# Reading a nanobody interface on a LuxR family regulator

The surface this nanobody covers combines greasy helical side chains, charged loop residues and exposed backbone. It belongs to a LuxR family two-component transcriptional regulator from Alphaproteobacteria.

Target sequence: MTTGTTQKSRILIADDHLLVREVVASYLATQRGAVVSGADTLTDALALIAKDGPFDLVMLDLAMPGMNGLGGLSQALAANAPRPVVLFSGQATRAVVFEALELGAAGFIPKNLSARSLLNAVKFVLSGEVFLPSNYFASHTTPVAAGPAGKALSAREVQVLRGVRNGLMNKEIARQLDLSEATVKMYVRAICSKLEVKNRTQAAILAAEVLPDQD

Starting nanobody: QVQLVESGGGSAQPGGSLRLSCAVSGSISNIHSLGWFRQAPGKQRELVARILKYVGEINYADSVKGRFTISRDNGWNTVYLQSNSLKPEDSAVYYCNVKTIDGEVVRIDNYWGQGTQVTVSS

Backbone model:
Amino acid sequence: MTTGTTQKSRILIADDHLLVREVVASYLATQRGAVVSGADTLTDALALIAKDGPFDLVMLDLAMPGMNGLGGLSQALAANAPRPVVLFSGQATRAVVFEALELGAAGFIPKNLSARSLLNAVKFVLSGEVFLPSNYFASHTTPVAAGPAGKALSAREVQVLRGVRNGLMNKEIARQLDLSEATVKMYVRAICSKLEVKNRTQAAILAAEVLPDQD
Amino acid sequence: QVQLVESGGGSAQPGGSLRLSCAVSGSISNIHSLGWFRQAPGKQRELVARILKYVGEINYADSVKGRFTISRDNGWNTVYLQSNSLKPEDSAVYYCNVKTIDGEVVRIDNYWGQGTQVTVSS
């Protein structure tokens, strides 16, 4: 350990797109907190974890050879335990992200983040937190300047919002939709963010005015 | 078509006041909020004040609480910002904002004015 108590974080980026890997590695190394290793297949990533790991963070591309959907995530989590693995992807549906969290992923970092946002996301995960970008849920904090519109609620979010409008508790909504109560809580937070309200009560007020209903 | 036209910007001395107005016209349904944002050079646009129509709440940025007052006419056709005790850090382009909720896809839609400059001399 050198003076200043700064420890160099060891980060593995597993991504089959060379340019993305090199650019991201350069940003992370420049910020003085990272020694970055790269792999372009799941097999090579797992071999590196076995040889040189566990890494302080593994950033794992879903579209890389060998991933087999989220099967590759499960393998990387087991290999790098107890250190975090985060999805690093250009696209992921909410369903895939929630499944990844259930498997133990430390979150989801979109490949289209700005360099500053990427560095902040990595620092957040290295601190032991679970990262999900605010713009992934759309629009309570719309990418701010003069954006024309927020993101629509998903069909599942609309179903949850109808339950909120009708006065159902999260447990009741979870039962009706065959979801965990924790998952319903995440939907309620996402709904509040997208509708730019501060809590469930305000979401219910808006829902009463905006959603048609069969009262 | 929603149209937003700001007026009332200009120069002020520190401690002075300006009253901003925004005329809102066109066919508007399902209003979420009416408000004012501002953007100083090199900074991101930030909320100054807003009125949430159905919720009935008024929100102010901490930096303007007690100095700025947002209001509207009875028909929701004009929103005002009374800006008192102005400081040099209040200098920015001020934008009128209307947010609506599309009831079919349940999405916030934003409408912005062209902006009016407020300059407070140091």

Every structure here is predicted, and every effect comes from a computed interface score, not a measurement. Numbering is sequential along each chain, without an antibody scheme. Each round makes substitutions in the parent sequence, meaning the best binder so far, and these are carried forward only where stated.

## The helical face and the CDR3 backbone

Problem 1: What does Y54->L in CDR2 do?

Solution: Predicted affinity holds about level. Leucine rests against target L206 and E209 just as tyrosine does, so the aromatic ring appears dispensable.

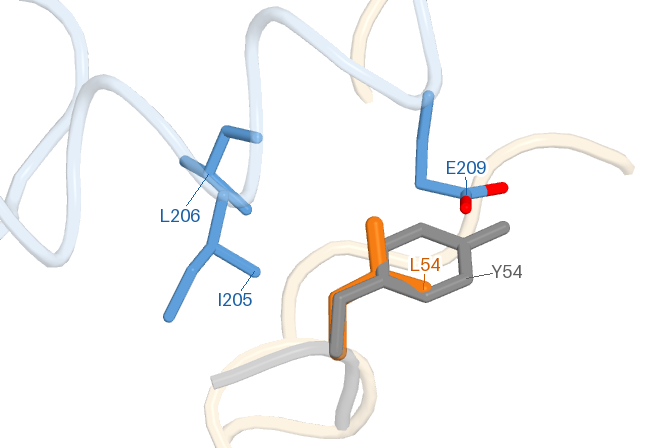
Y54->L beside target I205, L206 and E209, with the old side chain gray, the new one orange and target residues blue. The close-ups each come from a single predicted structure, whose polar contacts are dashed; the discussion ignores those that don't recur across predictions.

Problem 2: How does H32->N + I108->T, spanning CDR1 and CDR3, fare?

Solution: The modelled interaction gets far weaker. In the parent sequence, H32 hydrogen-bonds to the backbone of target L195 and E196, while I108 lies against target L195 and pairs backbones with G150. The variant has no reliable pose, and neither substitution can be blamed alone.

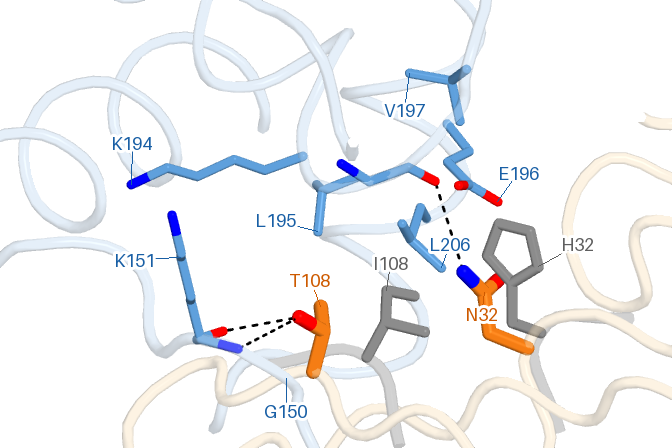
H32->N + I108->T near target G150, L195 and E196.

Problem 3: What follows from V106->L + I108->V in CDR3?

Solution: The score is essentially unchanged. Binder L106 keeps its backbone bond to target L153 and also reaches V158, V210 and L211. Binder V108 still meets target L195 but loses the G150 bond, and binder R50 loses its salt bridge to target E196. Gains and losses may cancel.

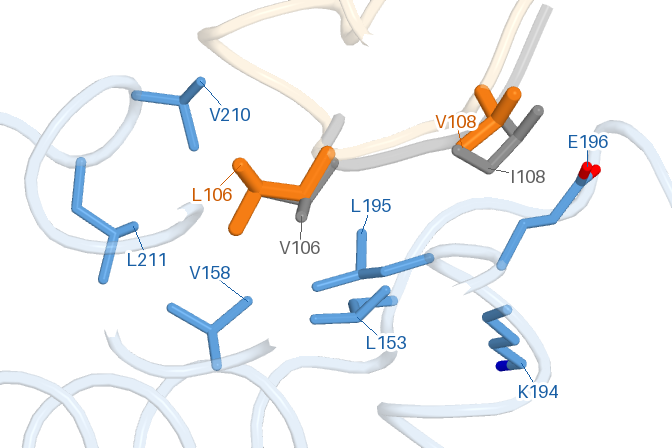
V106->L + I108->V among target L153, V158, L195, V210 and L211.

Problem 4: What happens with L52->R + V106->T, in CDR2 and CDR3?

Solution: Predicted affinity falls. Beforehand, binder L52 only grazes target E196 and Q202, while binder V106 sits against target L153. Added charge or a hydroxyl in greasy surroundings could be responsible, but the variant's placement is too uncertain to tell.

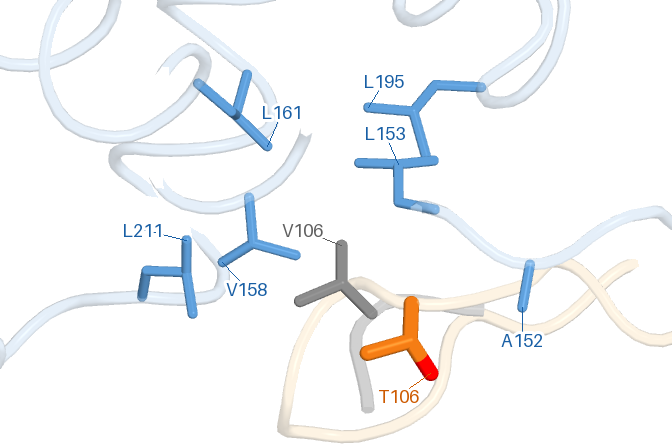
V106->T near target L153, V158 and L161.

Problem 5: How does Y54->W + I108->V compare?

Solution: It is about as likely to bind, by the model. Tryptophan adds contact with target V210, and valine preserves those with target G150 and L195. Binder R50 again loses its salt bridge, suggesting that this pairing is not essential.

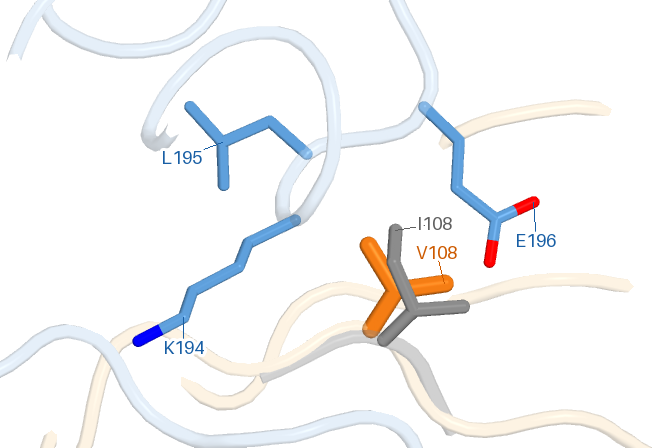
I108->V beside target K194, L195 and E196, with the old binder laid onto the new pose.

Problem 6: What comes of H32->I + I108->T?

Solution: This variant is far inferior by the score and cannot be placed confidently. Isoleucine cannot reproduce histidine's side-chain hydrogen bonding, and threonine is a more polar neighbor for target L195. Since round 2 also contains I108->T, the role of binder position 32 stays unresolved.

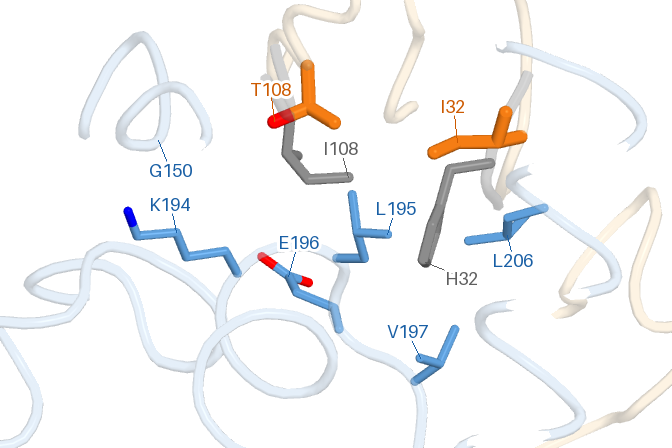
H32->I + I108->T laid onto the earlier pose, near target L195, E196 and L206.

## The target's strand and the CDR2 edge

Problem 7: What is the effect of D109->W in CDR3?

Solution: Predicted affinity rises sharply, and this becomes the parent sequence. Aspartate hardly reaches target A149, whereas tryptophan lies along the target strand at A146, G147 and P148. These small residues plausibly leave room for a broad ring. The pose shifts, and binder I108 moves its backbone bond from target G150 to A149.

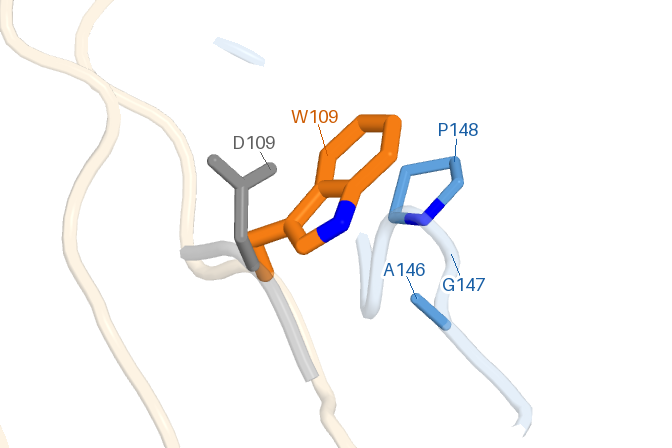
D109->W beside target A146, G147 and P148, with the old binder laid onto the new pose.

Problem 8: Where does I101->E + Y111->G in CDR3 lead?

Solution: The design is much less likely to bind, by the model, and has no dependable pose. In the parent sequence, I101 covers target L206 and V210, and Y111 covers target V144 and A146. Charging the first contact and stripping away the second could each be costly.

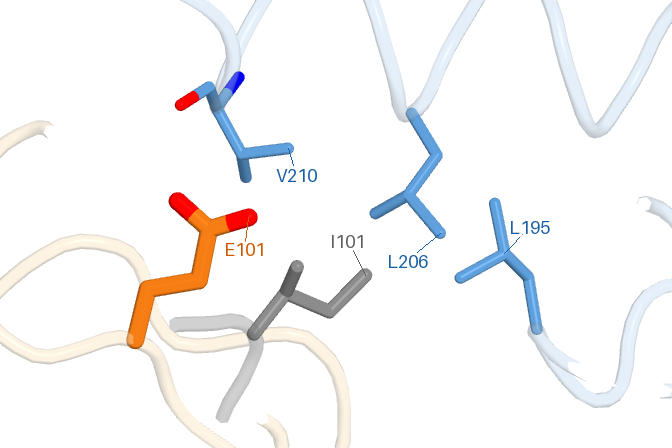
I101->E laid onto the earlier pose, near target L195, L206 and V210.

Problem 9: What does E57->Y in CDR2 change?

Solution: The modelled interaction gets weaker. Glutamate makes a salt bridge with target K198 and a hydrogen bond to Q202. In a shifted pose, tyrosine touches and hydrogen-bonds to K198 alone, which probably cannot make up for the lost charge pairing.

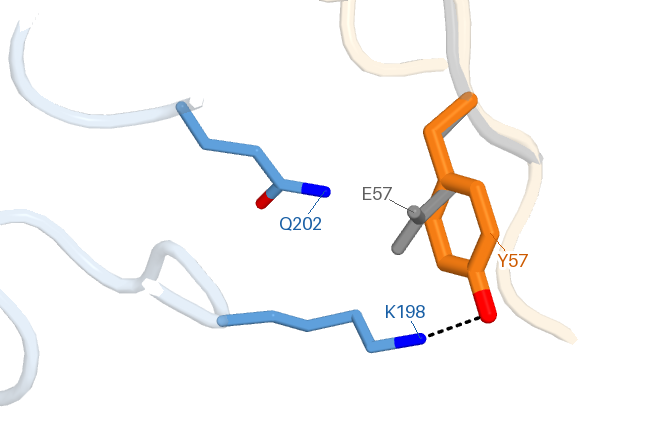
E57->Y beside target K198 and Q202, with the old binder laid onto the new pose.

Problem 10: How does Y54->V fare?

Solution: Predicted affinity stays about the same. The pose shifts, with valine keeping contact with target E209 and adding I205. Binder position 54 seems to accept hydrophobic side chains of quite different sizes.

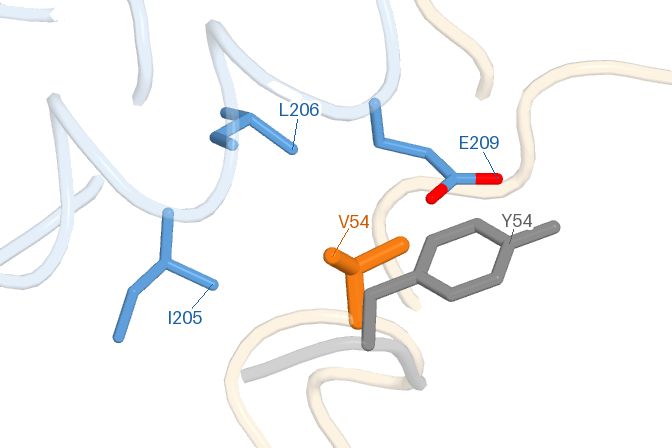
Y54->V near target I205, L206 and E209, with the old binder laid onto the new pose.

Problem 11: What about Y54->R + I108->D?

Solution: Predicted affinity falls steeply, and no trustworthy pose emerges. In the parent sequence, Y54 meets target E209, and I108 nestles against target A149, L195 and E196. Aspartate would plausibly suit neither that leucine nor that glutamate, although the arginine may contribute too.

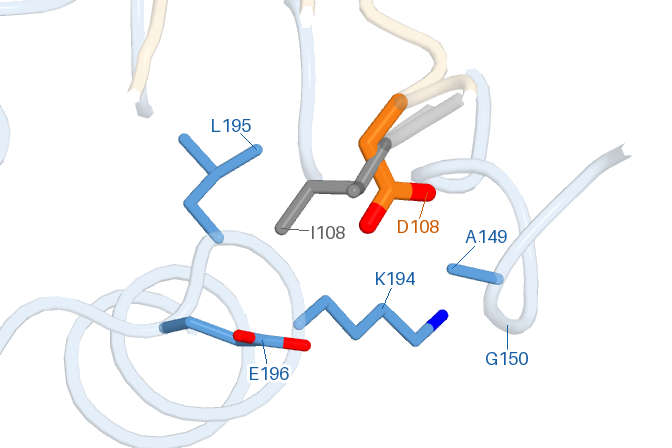
I108->D laid onto the earlier pose, near target A149, L195 and E196.

## The CDR3 loop and its flanks

Problem 12: What results from D102->N + N110->D in CDR3?

Solution: The pair is superior by the score and joins the parent sequence. Binder position 102, previously without a steady partner, hydrogen-bonds to target T93, while position 110 keeps its backbone bond to target G147. A pose shift brings binder E104 against target V96, and binder V105 against target L70 and E99. The credit cannot be divided between the substitutions.

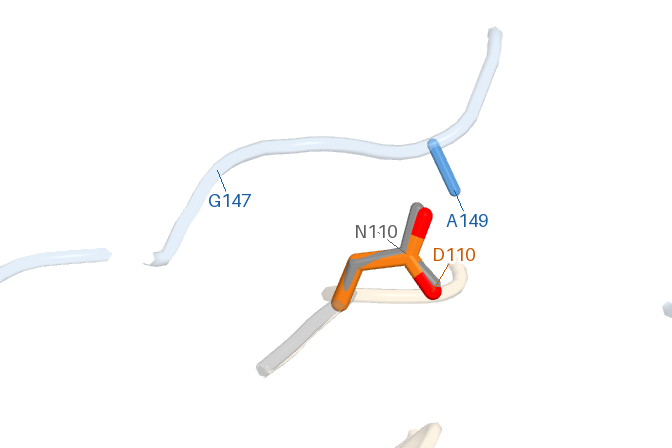
N110->D near target G147 and A149, with the old binder laid onto the new pose.

Problem 13: How does E104->H + V106->W in CDR3 turn out?

Solution: The modelled interaction gets stronger, so both are carried forward. Tryptophan retains valine's contacts with target L153 and V158 and extends to L161, L195, A207 and V210, apparently filling a hydrophobic hollow. Histidine meets target L77 and A78 instead of V96. As the pose shifts, binder N102 bonds to the backbone of target L103, while binder V105 and R107 let go of target E99. Either substitution could drive the gain.

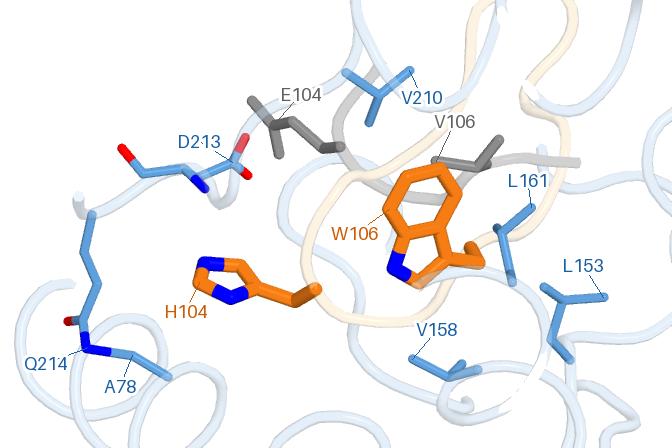
E104->H + V106->W among target A78, L153, V158, L161 and V210.

Problem 14: What does V55->N in CDR2 do?

Solution: By the score, it roughly ties with the parent sequence. Valine leans on target Q202 and I205, whereas asparagine only brushes Q202. Binder Y54 may compensate by trading target E209 for V197 and Q202.

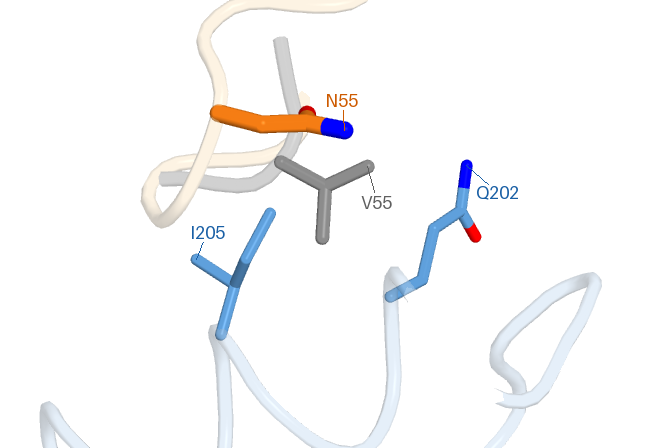
V55->N beside target Q202 and I205.

Problem 15: What happens with W109->D in the current parent sequence?

Solution: Binding becomes far less likely, by the model. Tryptophan by now touches target L101 and E102 as well as the strand, while aspartate finds no lasting partner. The pose shifts, and binder N102, H104 and R107 also lose contacts. This reversal of round 7 supports W109 as an anchor.

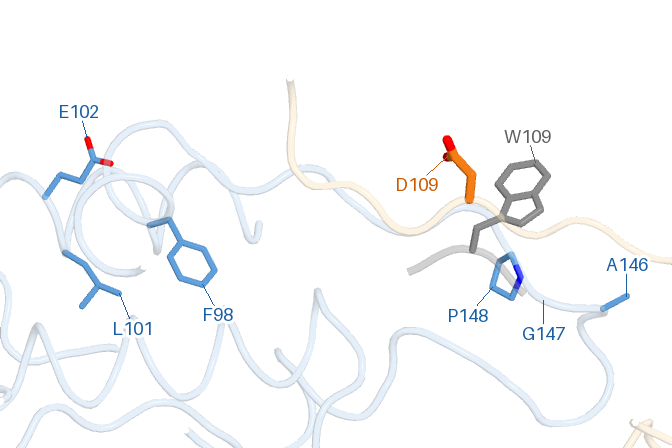
W109->D near target L101, E102, A146, G147 and P148.

Problem 16: How does V105->L + I108->T in CDR3 compare?

Solution: Predicted affinity falls. Leucine improves on valine's glancing contacts, settling against target P84, G104 and A106. Threonine keeps the backbone bond to target A149 and adds a side-chain bond there, but leaves L195 and E196. That lost packing is a plausible cause, though I108->T is never tested alone.

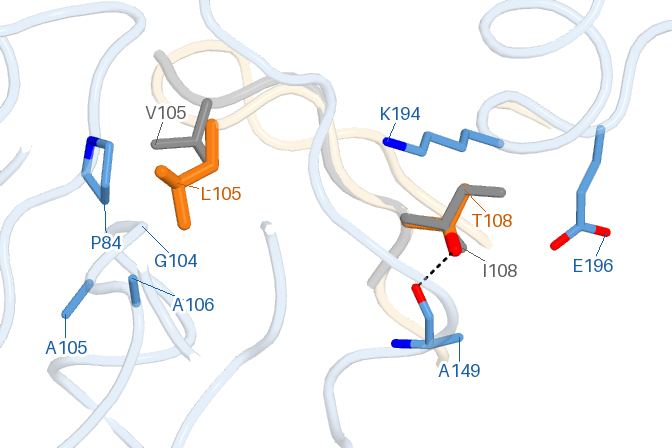
V105->L + I108->T near target P84, G104, A106, A149 and E196.

## The whole interface

The best design comes from round 13 and is far superior to the start by the score. It carries D102->N + E104->H + V106->W + D109->W + N110->D, and its interface is confidently predicted.

Final nanobody: QVQLVESGGGSAQPGGSLRLSCAVSGSISNIHSLGWFRQAPGKQRELVARILKYVGEINYADSVKGRFTISRDNGWNTVYLQSNSLKPEDSAVYYCNVKTINGHVWRIWDYWGQGTQVTVSS

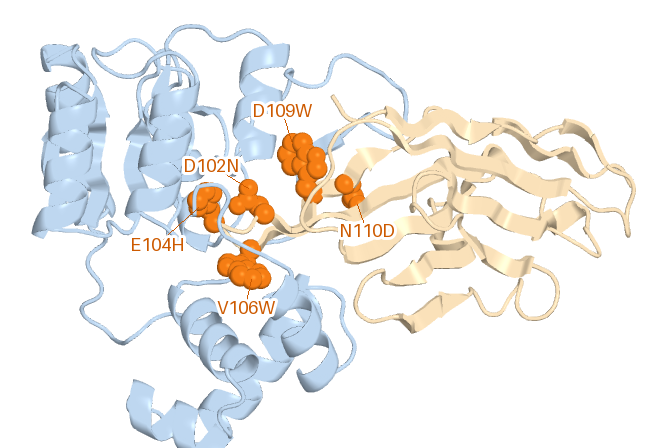
The final complex, with the target pale blue, the binder pale orange and side chains that differ from the start as orange spheres.

The predictions favor a CDR3 that pairs its backbone with target G147, A149 and L153 while presenting hydrophobic side chains. The clearest preference is tryptophan at binder 109, against the target strand. Tryptophan at binder 106 is favored together with H104, as is N102 with D110. Paired substitutions also suggest keeping isoleucine or valine at binder 108, a hydrophobe at 101 and a ring at 111.

Outside CDR3, the predictions favor glutamate at binder 57, opposite target K198, and are consistent with keeping binder H32 against the target backbone. Binder positions 54 and 55 look more forgiving. The substitutions to avoid are aspartate at binder 109, tyrosine at 57 and, less certainly, polar or acidic side chains at 101 and 108.